# An antibody Fv against a RelE/ParE family toxin

The antibody covers a surface of this bacterial type II toxin-antitoxin system toxin where strands meet helices. The strands offer hydrophobic side chains flanked by glutamates, while the helices carry several arginines.

Target sequence: MPYEIILAPEAVEDLRGLRADVRQKVREAIETFLKYEPTKVSKSRIKRLRGMSRPQYRLRVDEIRVFYDVTDETVEILAIVPKLEAETWLAQEGEPDEGSSPSGNSERSI

Starting Fv: VH: EVQLVESGGGLVQPGGSLRLSCAASGFNFDYNYMNWVRQAPGKGLEWVGFIGIHTYSDTTEYSTSVKGRFTISRDNSKNTLYLQMNSLRAEDTAVYYCARDDQFIPSIFWGQGTLVTVSS VL: DIQMTQSPSSLSASVGDRVTITCRASSSIGPHHWYQQKPGKAPKLLIYDTSNLESGVPSRFSGSGSGTDYTLTISSLQPEDFATYYCQQDVSGRWTFGQGTKLEIK

Every structure and outcome here is computed, and no binding has been measured. HC and LC mark the antibody's heavy and light chains, and residues without either label belong to the target. Numbering runs sequentially along each chain. Each variant is built on, and compared with, the working design, meaning the best so far.

## Contacts across helices and strands

Which way does binding move with HC p.Gln103Thr and LC p.Gly93Gln?

Prediction: Sharply downward. In the starting design, HC Gln103 rests on Val12 and hydrogen-bonds to Arg16, which LC Gly93 only grazes. The variant has no reliable binding pose, so its contacts cannot explain the drop.

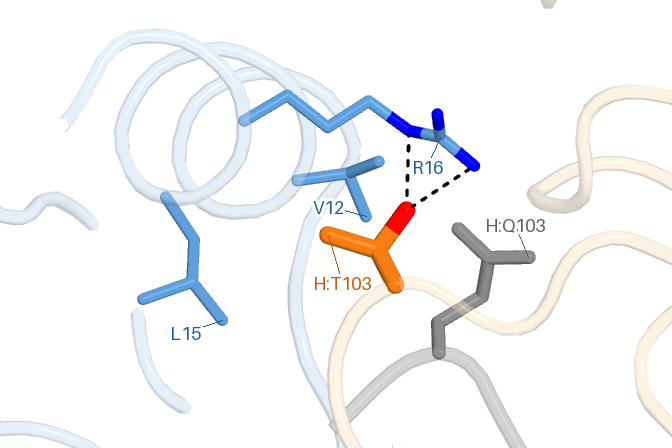
HC p.Gln103Thr near Val12, Leu15 and Arg16, with the old side chain gray, the new one orange and target residues blue. Throughout, dashed lines are the polar contacts of just the one model drawn; only those that persist from model to model count as bonds in the text.

Do HC p.Asn28His, HC p.Thr55Tyr and LC p.Asp49Gln tend to improve or spoil binding?

Prediction: They spoil it badly, leaving no dependable pose. HC Asn28 and HC Thr55 only brush Glu4 and Ile6, but LC Asp49 forms salt bridges with Arg23 and Arg27. Removing its charge is a plausible cause, though not an isolated one.

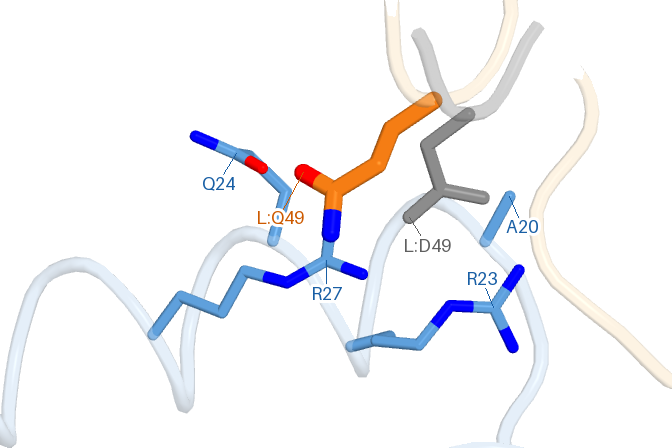
LC p.Asp49Gln near Arg23 and Arg27, with the variant laid onto the earlier design's pose.

Where does a variant with HC p.Tyr56Gly, LC p.Pro31Arg and LC p.Ser92Gly stand?

Prediction: Far behind, with its placement uncertain. Glycine removes the HC Tyr56 side chain, which covers Leu7, Ala8 and Pro9 and hydrogen-bonds to Glu76. LC Pro31 lies against Arg16 and Arg23, where another arginine could be repelled. LC Ser92, a hydrogen-bond partner of Glu13, goes too.

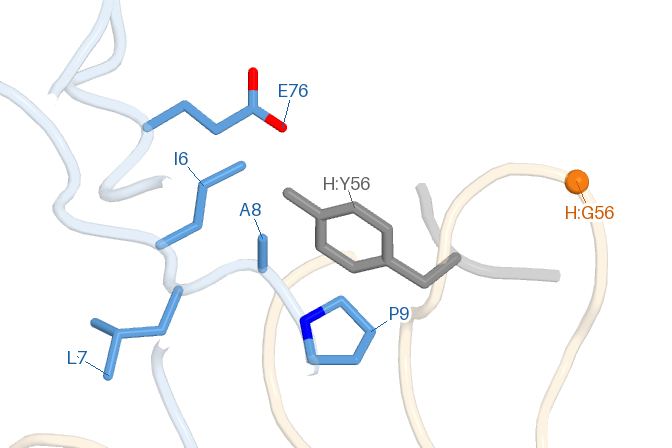
HC p.Tyr56Gly near Leu7, Pro9 and Glu76, with the variant laid onto the earlier design's pose.

Consider HC p.Asn28Arg, HC p.Tyr31Gln and HC p.Thr55Val. Do they raise, lower or preserve binding?

Prediction: They lower it greatly, and no credible pose emerges. HC Tyr31 spreads across Glu4, Ile6 and Thr74, whereas the other replaced residues hardly reach the target. Losing its broad ring may matter most.

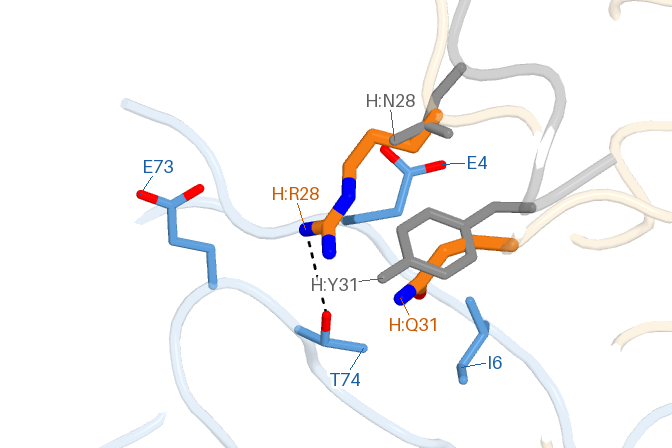
HC p.Tyr31Gln and HC p.Asn28Arg near Glu4, Ile6 and Thr74.

## The HC CDR3 loop and its neighbours

How does a variant with HC p.Thr55Leu, HC p.Phe104Leu and LC p.Val91Lys fare?

Prediction: It fares better and becomes the working design. HC Leu55 packs against Ile6, which threonine only skims, so added hydrophobic contact may help. HC Leu104 keeps phenylalanine's contacts with Ile5, Leu7, Arg27, Ile30 and Glu31, including the backbone hydrogen bond to Arg27. LC position 91 makes no lasting contact either way.

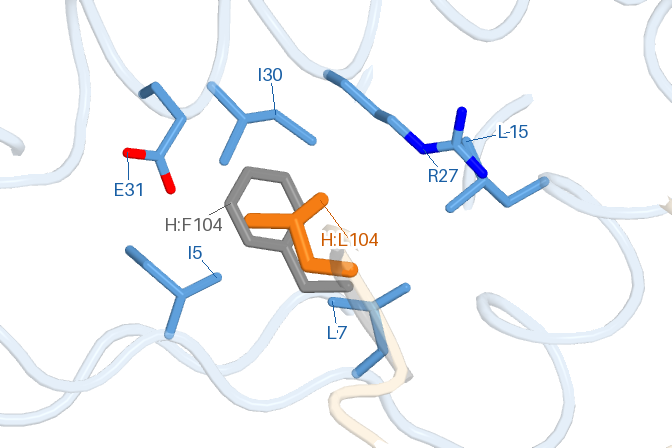
HC p.Phe104Leu among Ile5, Leu7, Arg27, Ile30 and Glu31.

If HC p.Gln103Thr, HC p.Pro106Asp and LC p.Gly93Gln were the only differences, would binding stay the same?

Prediction: Yes, roughly, so they are not kept. HC Asp106 replaces proline's packing on Arg27 with salt bridges to Arg16 and Arg27. HC Thr103 stays on Val12, which LC Gln93 also reaches. The pair from the first variant is therefore tolerated in this new setting.

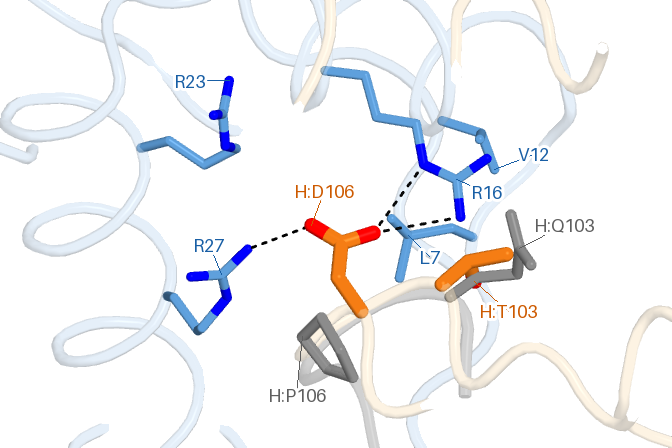
HC p.Gln103Thr and HC p.Pro106Asp near Val12, Arg16 and Arg27.

In which direction do HC p.Asn32Lys and LC p.Gly93Gln move binding?

Prediction: Upward, and both join the working design. HC Lys32 forms a salt bridge with Glu4, where asparagine has no steady partner. LC Gln93 leans on Val12, beyond glycine's reach. Charge pairing, added packing or both could explain the gain.

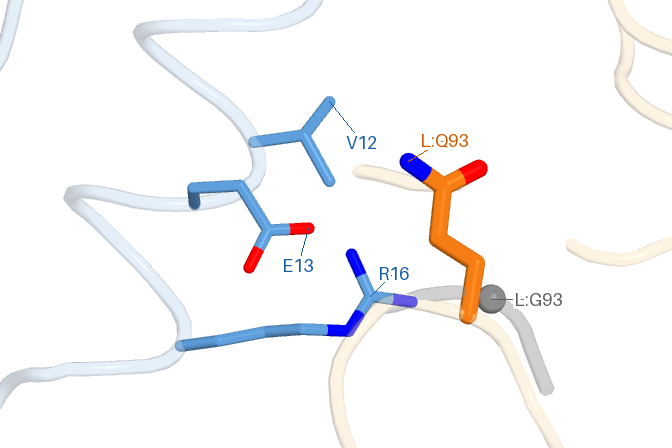
LC p.Gly93Gln beside Val12, Glu13 and Arg16.

Would HC p.Gly52Ser with HC p.Gln103Pro improve or spoil binding?

Prediction: Seemingly neither, and the working design stands. HC Pro103 gives up glutamine's hydrogen bond to Arg16 but packs on Leu7 as well as Val12. Its backbone bonds to Arg27 while HC Leu104 loses that bond, suggesting an even trade. HC position 52 stays out of steady contact.

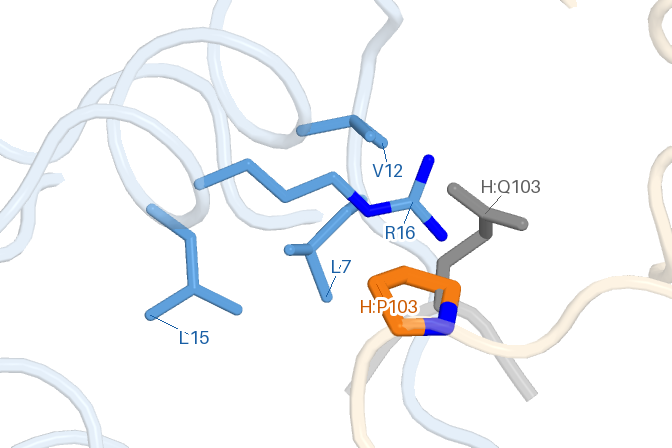
HC p.Gln103Pro near Leu7, Val12, Leu15 and Arg16.

Where do HC p.Ile105Tyr, LC p.Gly30Tyr and LC p.Ser92Lys leave binding?

Prediction: About level, so none is adopted. HC Tyr105 lies on Arg27 instead of isoleucine's partner, Glu31. LC Tyr30 settles against Arg16 and Gly17, and LC Lys92 against Glu13, where the smaller residues make only glancing contact. Losses elsewhere, including HC Leu55 on Ile6, may offset these additions.

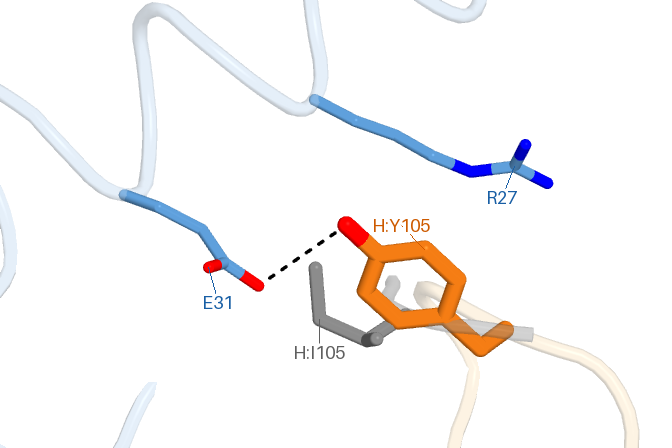
HC p.Ile105Tyr beside Arg27 and Glu31.

Take HC p.Tyr33Met, HC p.Leu104Tyr and HC p.Pro106Gln. Is binding raised, lowered or preserved?

Prediction: Lowered. HC Tyr104 gains a hydrogen bond to Glu31 but stops packing on Arg27, and LC Gln93 leaves Val12. A hydroxyl may suit this largely hydrophobic pocket poorly. HC Gln106 touches Arg27 as proline does, and HC position 33 has no steady contact before or after.

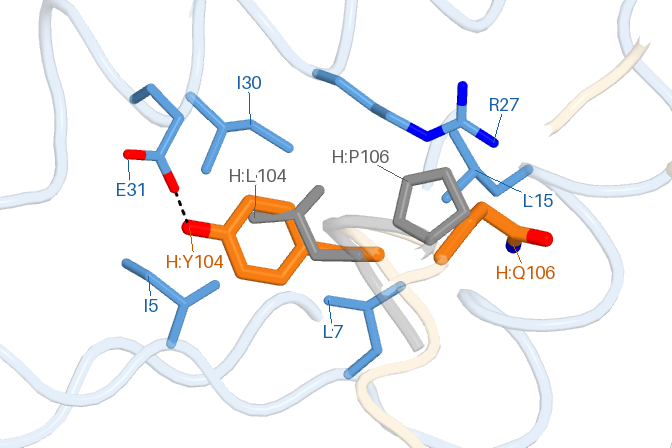
HC p.Leu104Tyr and HC p.Pro106Gln near Leu7, Arg27, Ile30 and Glu31.

## The strand face and the LC loops

How does the design fare with HC p.Tyr31Glu, HC p.Tyr56Arg and LC p.Asp49Glu?

Prediction: Much worse, without a trustworthy pose. Both tyrosines that cover Ile6 give way to charged side chains. LC Glu49 keeps the charge that pairs with Arg23 and Arg27 but is longer. Any of these changes could be responsible.

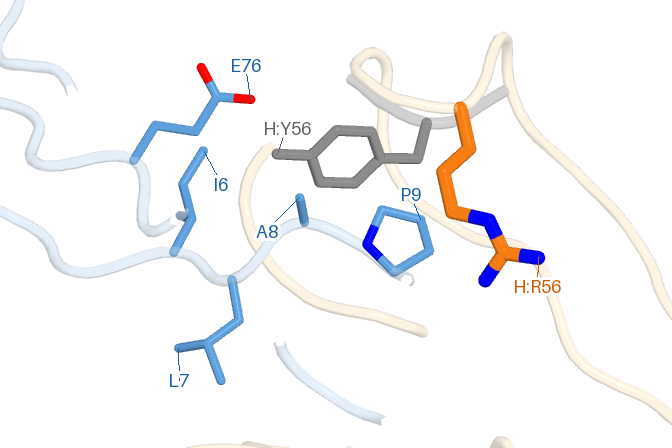
HC p.Tyr56Arg near Ile6, Leu7, Pro9 and Glu76.

With only HC p.Tyr31Glu, LC p.Gly30Pro and LC p.Ser92Asn changed, would binding hold steady?

Prediction: No, it would fall steeply. HC Glu31 loses tyrosine's contact with Thr74 and puts negative charge near Glu4, which probably repels it. HC Leu55 and HC Tyr56 also slip off Ile6. LC Pro30 remains peripheral, and a backbone hydrogen bond between LC Asn92 and Glu13 does not compensate.

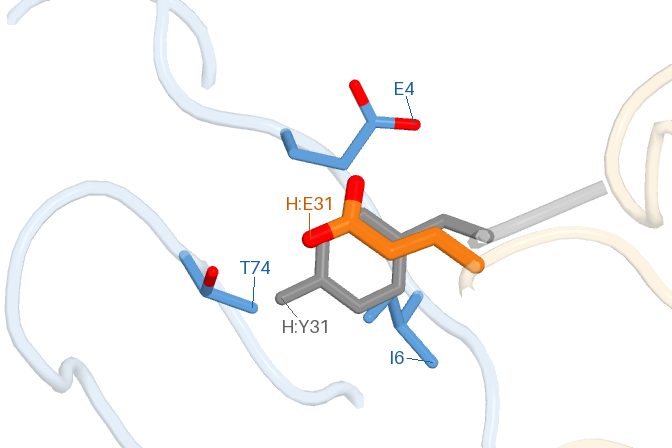
HC p.Tyr31Glu beside Glu4, Ile6 and Thr74.

Which way does binding go with HC p.Tyr56Gln, LC p.Tyr48Arg and LC p.Ser92Phe?

Prediction: Far downward. HC Gln56 touches Pro9 and bonds to the Leu7 backbone, but lacks tyrosine's wider packing and its bond to Glu76. In the framework, LC Arg48 brings like charge close to Arg27, which tyrosine only brushes. Both plausibly hurt, although LC Phe92 gains contact with Glu13.

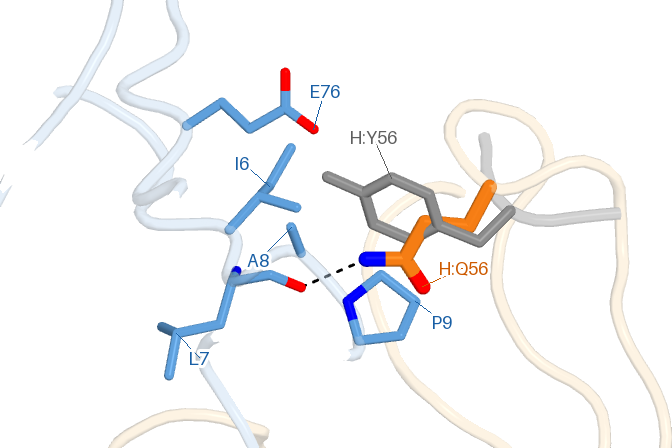
HC p.Tyr56Gln near Ile6, Leu7, Pro9 and Glu76.

Do HC p.Tyr31Lys, LC p.Gly30Tyr and LC p.Gln93Trp tend to help or harm binding?

Prediction: They tend to harm it. HC Lys31 keeps Glu4 and Ile6 but loses Thr74 and forms no salt bridge, suggesting that opposite charge cannot stand in for the ring. LC Trp93 adds Pro9 to the Val12 contact, while LC Tyr30, like glycine, scarcely meets Arg16 and Arg23.

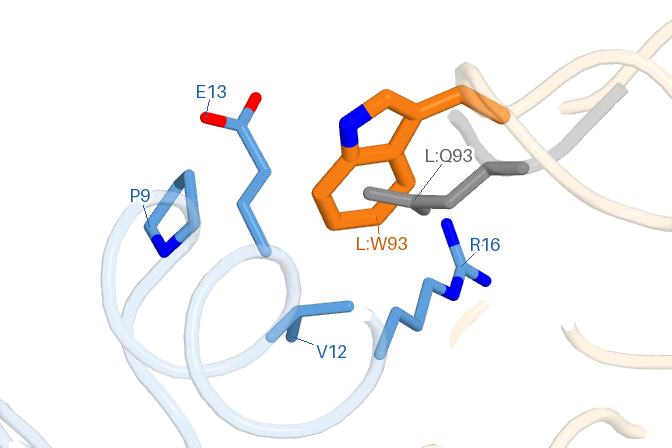
LC p.Gln93Trp near Pro9, Val12, Glu13 and Arg16.

## Around the helical arginines

Where does a variant with LC p.Asp49Ser, LC p.Ser92Asp and LC p.Gln93Ser stand?

Prediction: Far behind, with no settled pose. LC Ser49 cannot form salt bridges with Arg23 and Arg27, LC Asp92 would bring negative charge toward Glu13, and LC Ser93 offers less surface to Val12. Each is a possible cost.

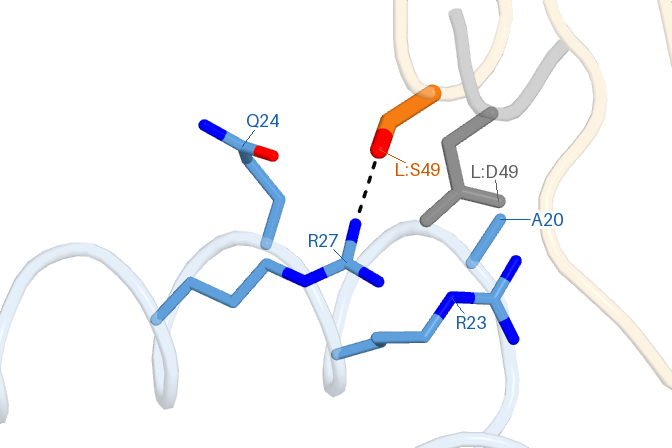
LC p.Asp49Ser near Arg23, Gln24 and Arg27.

Consider HC p.Leu104Ile and LC p.Asp49Met. Do they raise, lower or preserve binding?

Prediction: They lower it severely, and the pose is again unresolved. Methionine removes the charge facing Arg23 and Arg27. Isoleucine branches closer to the backbone than leucine and may fit differently by Leu7 and Ile30. The effects cannot be separated.

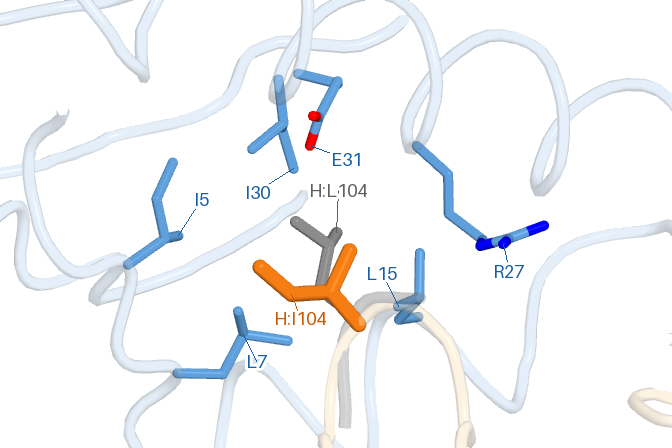
HC p.Leu104Ile among Ile5, Leu7, Arg27 and Ile30.

How does a variant with HC p.Ile105Tyr, LC p.Thr50Ile and LC p.Ser92Lys fare?

Prediction: It fares better, and all three carry forward. HC Tyr105 keeps isoleucine's contact with Glu31, hydrogen-bonds to it and also packs on Arg27. LC Lys92 packs on Glu13 and forms a backbone hydrogen bond with it. LC Ile50 loses threonine's faint contact with Ala20. The earlier variant pairing these HC 105 and LC 92 mutations lacks those hydrogen bonds and only draws level, so context appears to matter.

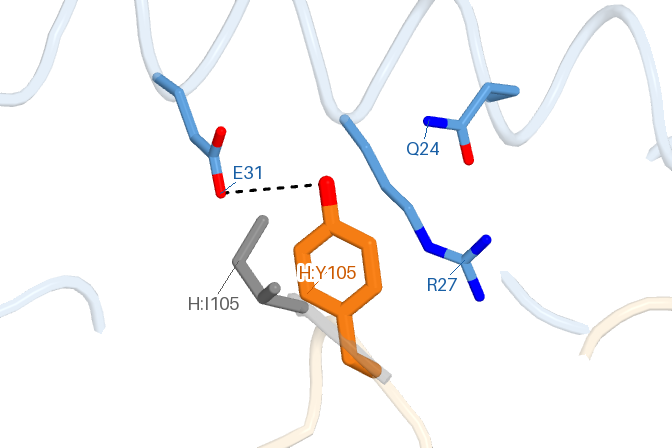
HC p.Ile105Tyr beside Gln24, Arg27 and Glu31.

If HC p.Pro106Asp, LC p.Asp90Ser and LC p.Trp95Leu were the only differences, would binding remain the same?

Prediction: No, it would increase, and these mutations are kept. HC Asp106 forms a salt bridge with Arg16, whereas proline only grazes Arg27. LC Ser90 gives up its predecessor's bridge to Arg16, and HC Asp101 loses its own. Arg16 may prefer one well-placed carboxylate to a crowd. LC position 95 has no steady target contact, so any role it plays is unexplained.

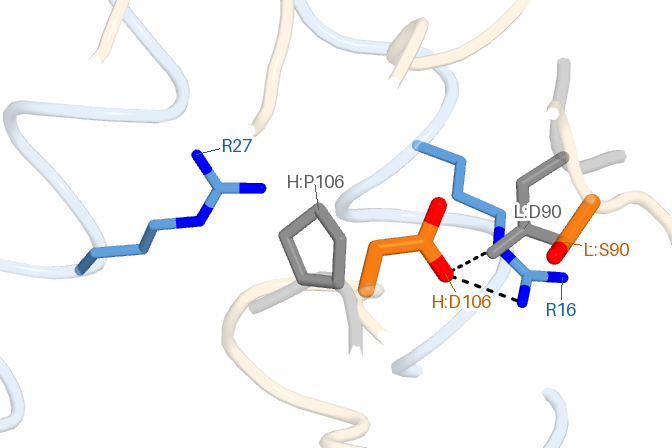
HC p.Pro106Asp and LC p.Asp90Ser near Arg16 and Arg27.

## What this target wants

That last variant is the best overall, with predicted binding far better than the start and a confidently modelled interface.

Final Fv: VH: EVQLVESGGGLVQPGGSLRLSCAASGFNFDYKYMNWVRQAPGKGLEWVGFIGIHLYSDTTEYSTSVKGRFTISRDNSKNTLYLQMNSLRAEDTAVYYCARDDQLYDSIFWGQGTLVTVSS VL: DIQMTQSPSSLSASVGDRVTITCRASSSIGPHHWYQQKPGKAPKLLIYDISNLESGVPSRFSGSGSGTDYTLTISSLQPEDFATYYCQQSKKQRLTFGQGTKLEIK

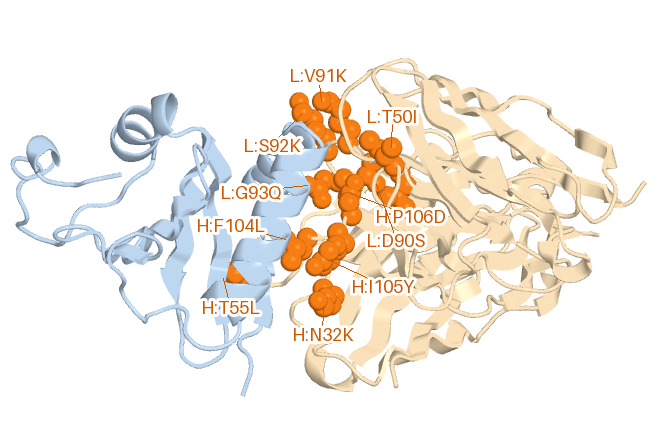
The whole final complex, with the target pale blue, the binder pale orange and side chains that differ from the start as orange spheres.

On the strands, the predictions favor tyrosines at HC 31 and HC 56, covering Ile6 and its neighbours, with leucine at HC 55 and lysine at HC 32 facing Glu4. On the helices, they favor leucine at HC 104 against Ile30, tyrosine at HC 105 bonding to Glu31, and lysine at LC 92 against Glu13. The arginines call for aspartates, at LC 49 for Arg23 and Arg27 and at HC 106 for Arg16. HC 103 appears more tolerant, provided it still packs on Val12.

The predictions argue against replacing HC Tyr31, HC Tyr56 or LC Asp49, since every variant that does so falls behind, and against placing like charges near Glu4 or the arginines. Because mutations always come in groups here, each preference is an inference from the overall pattern.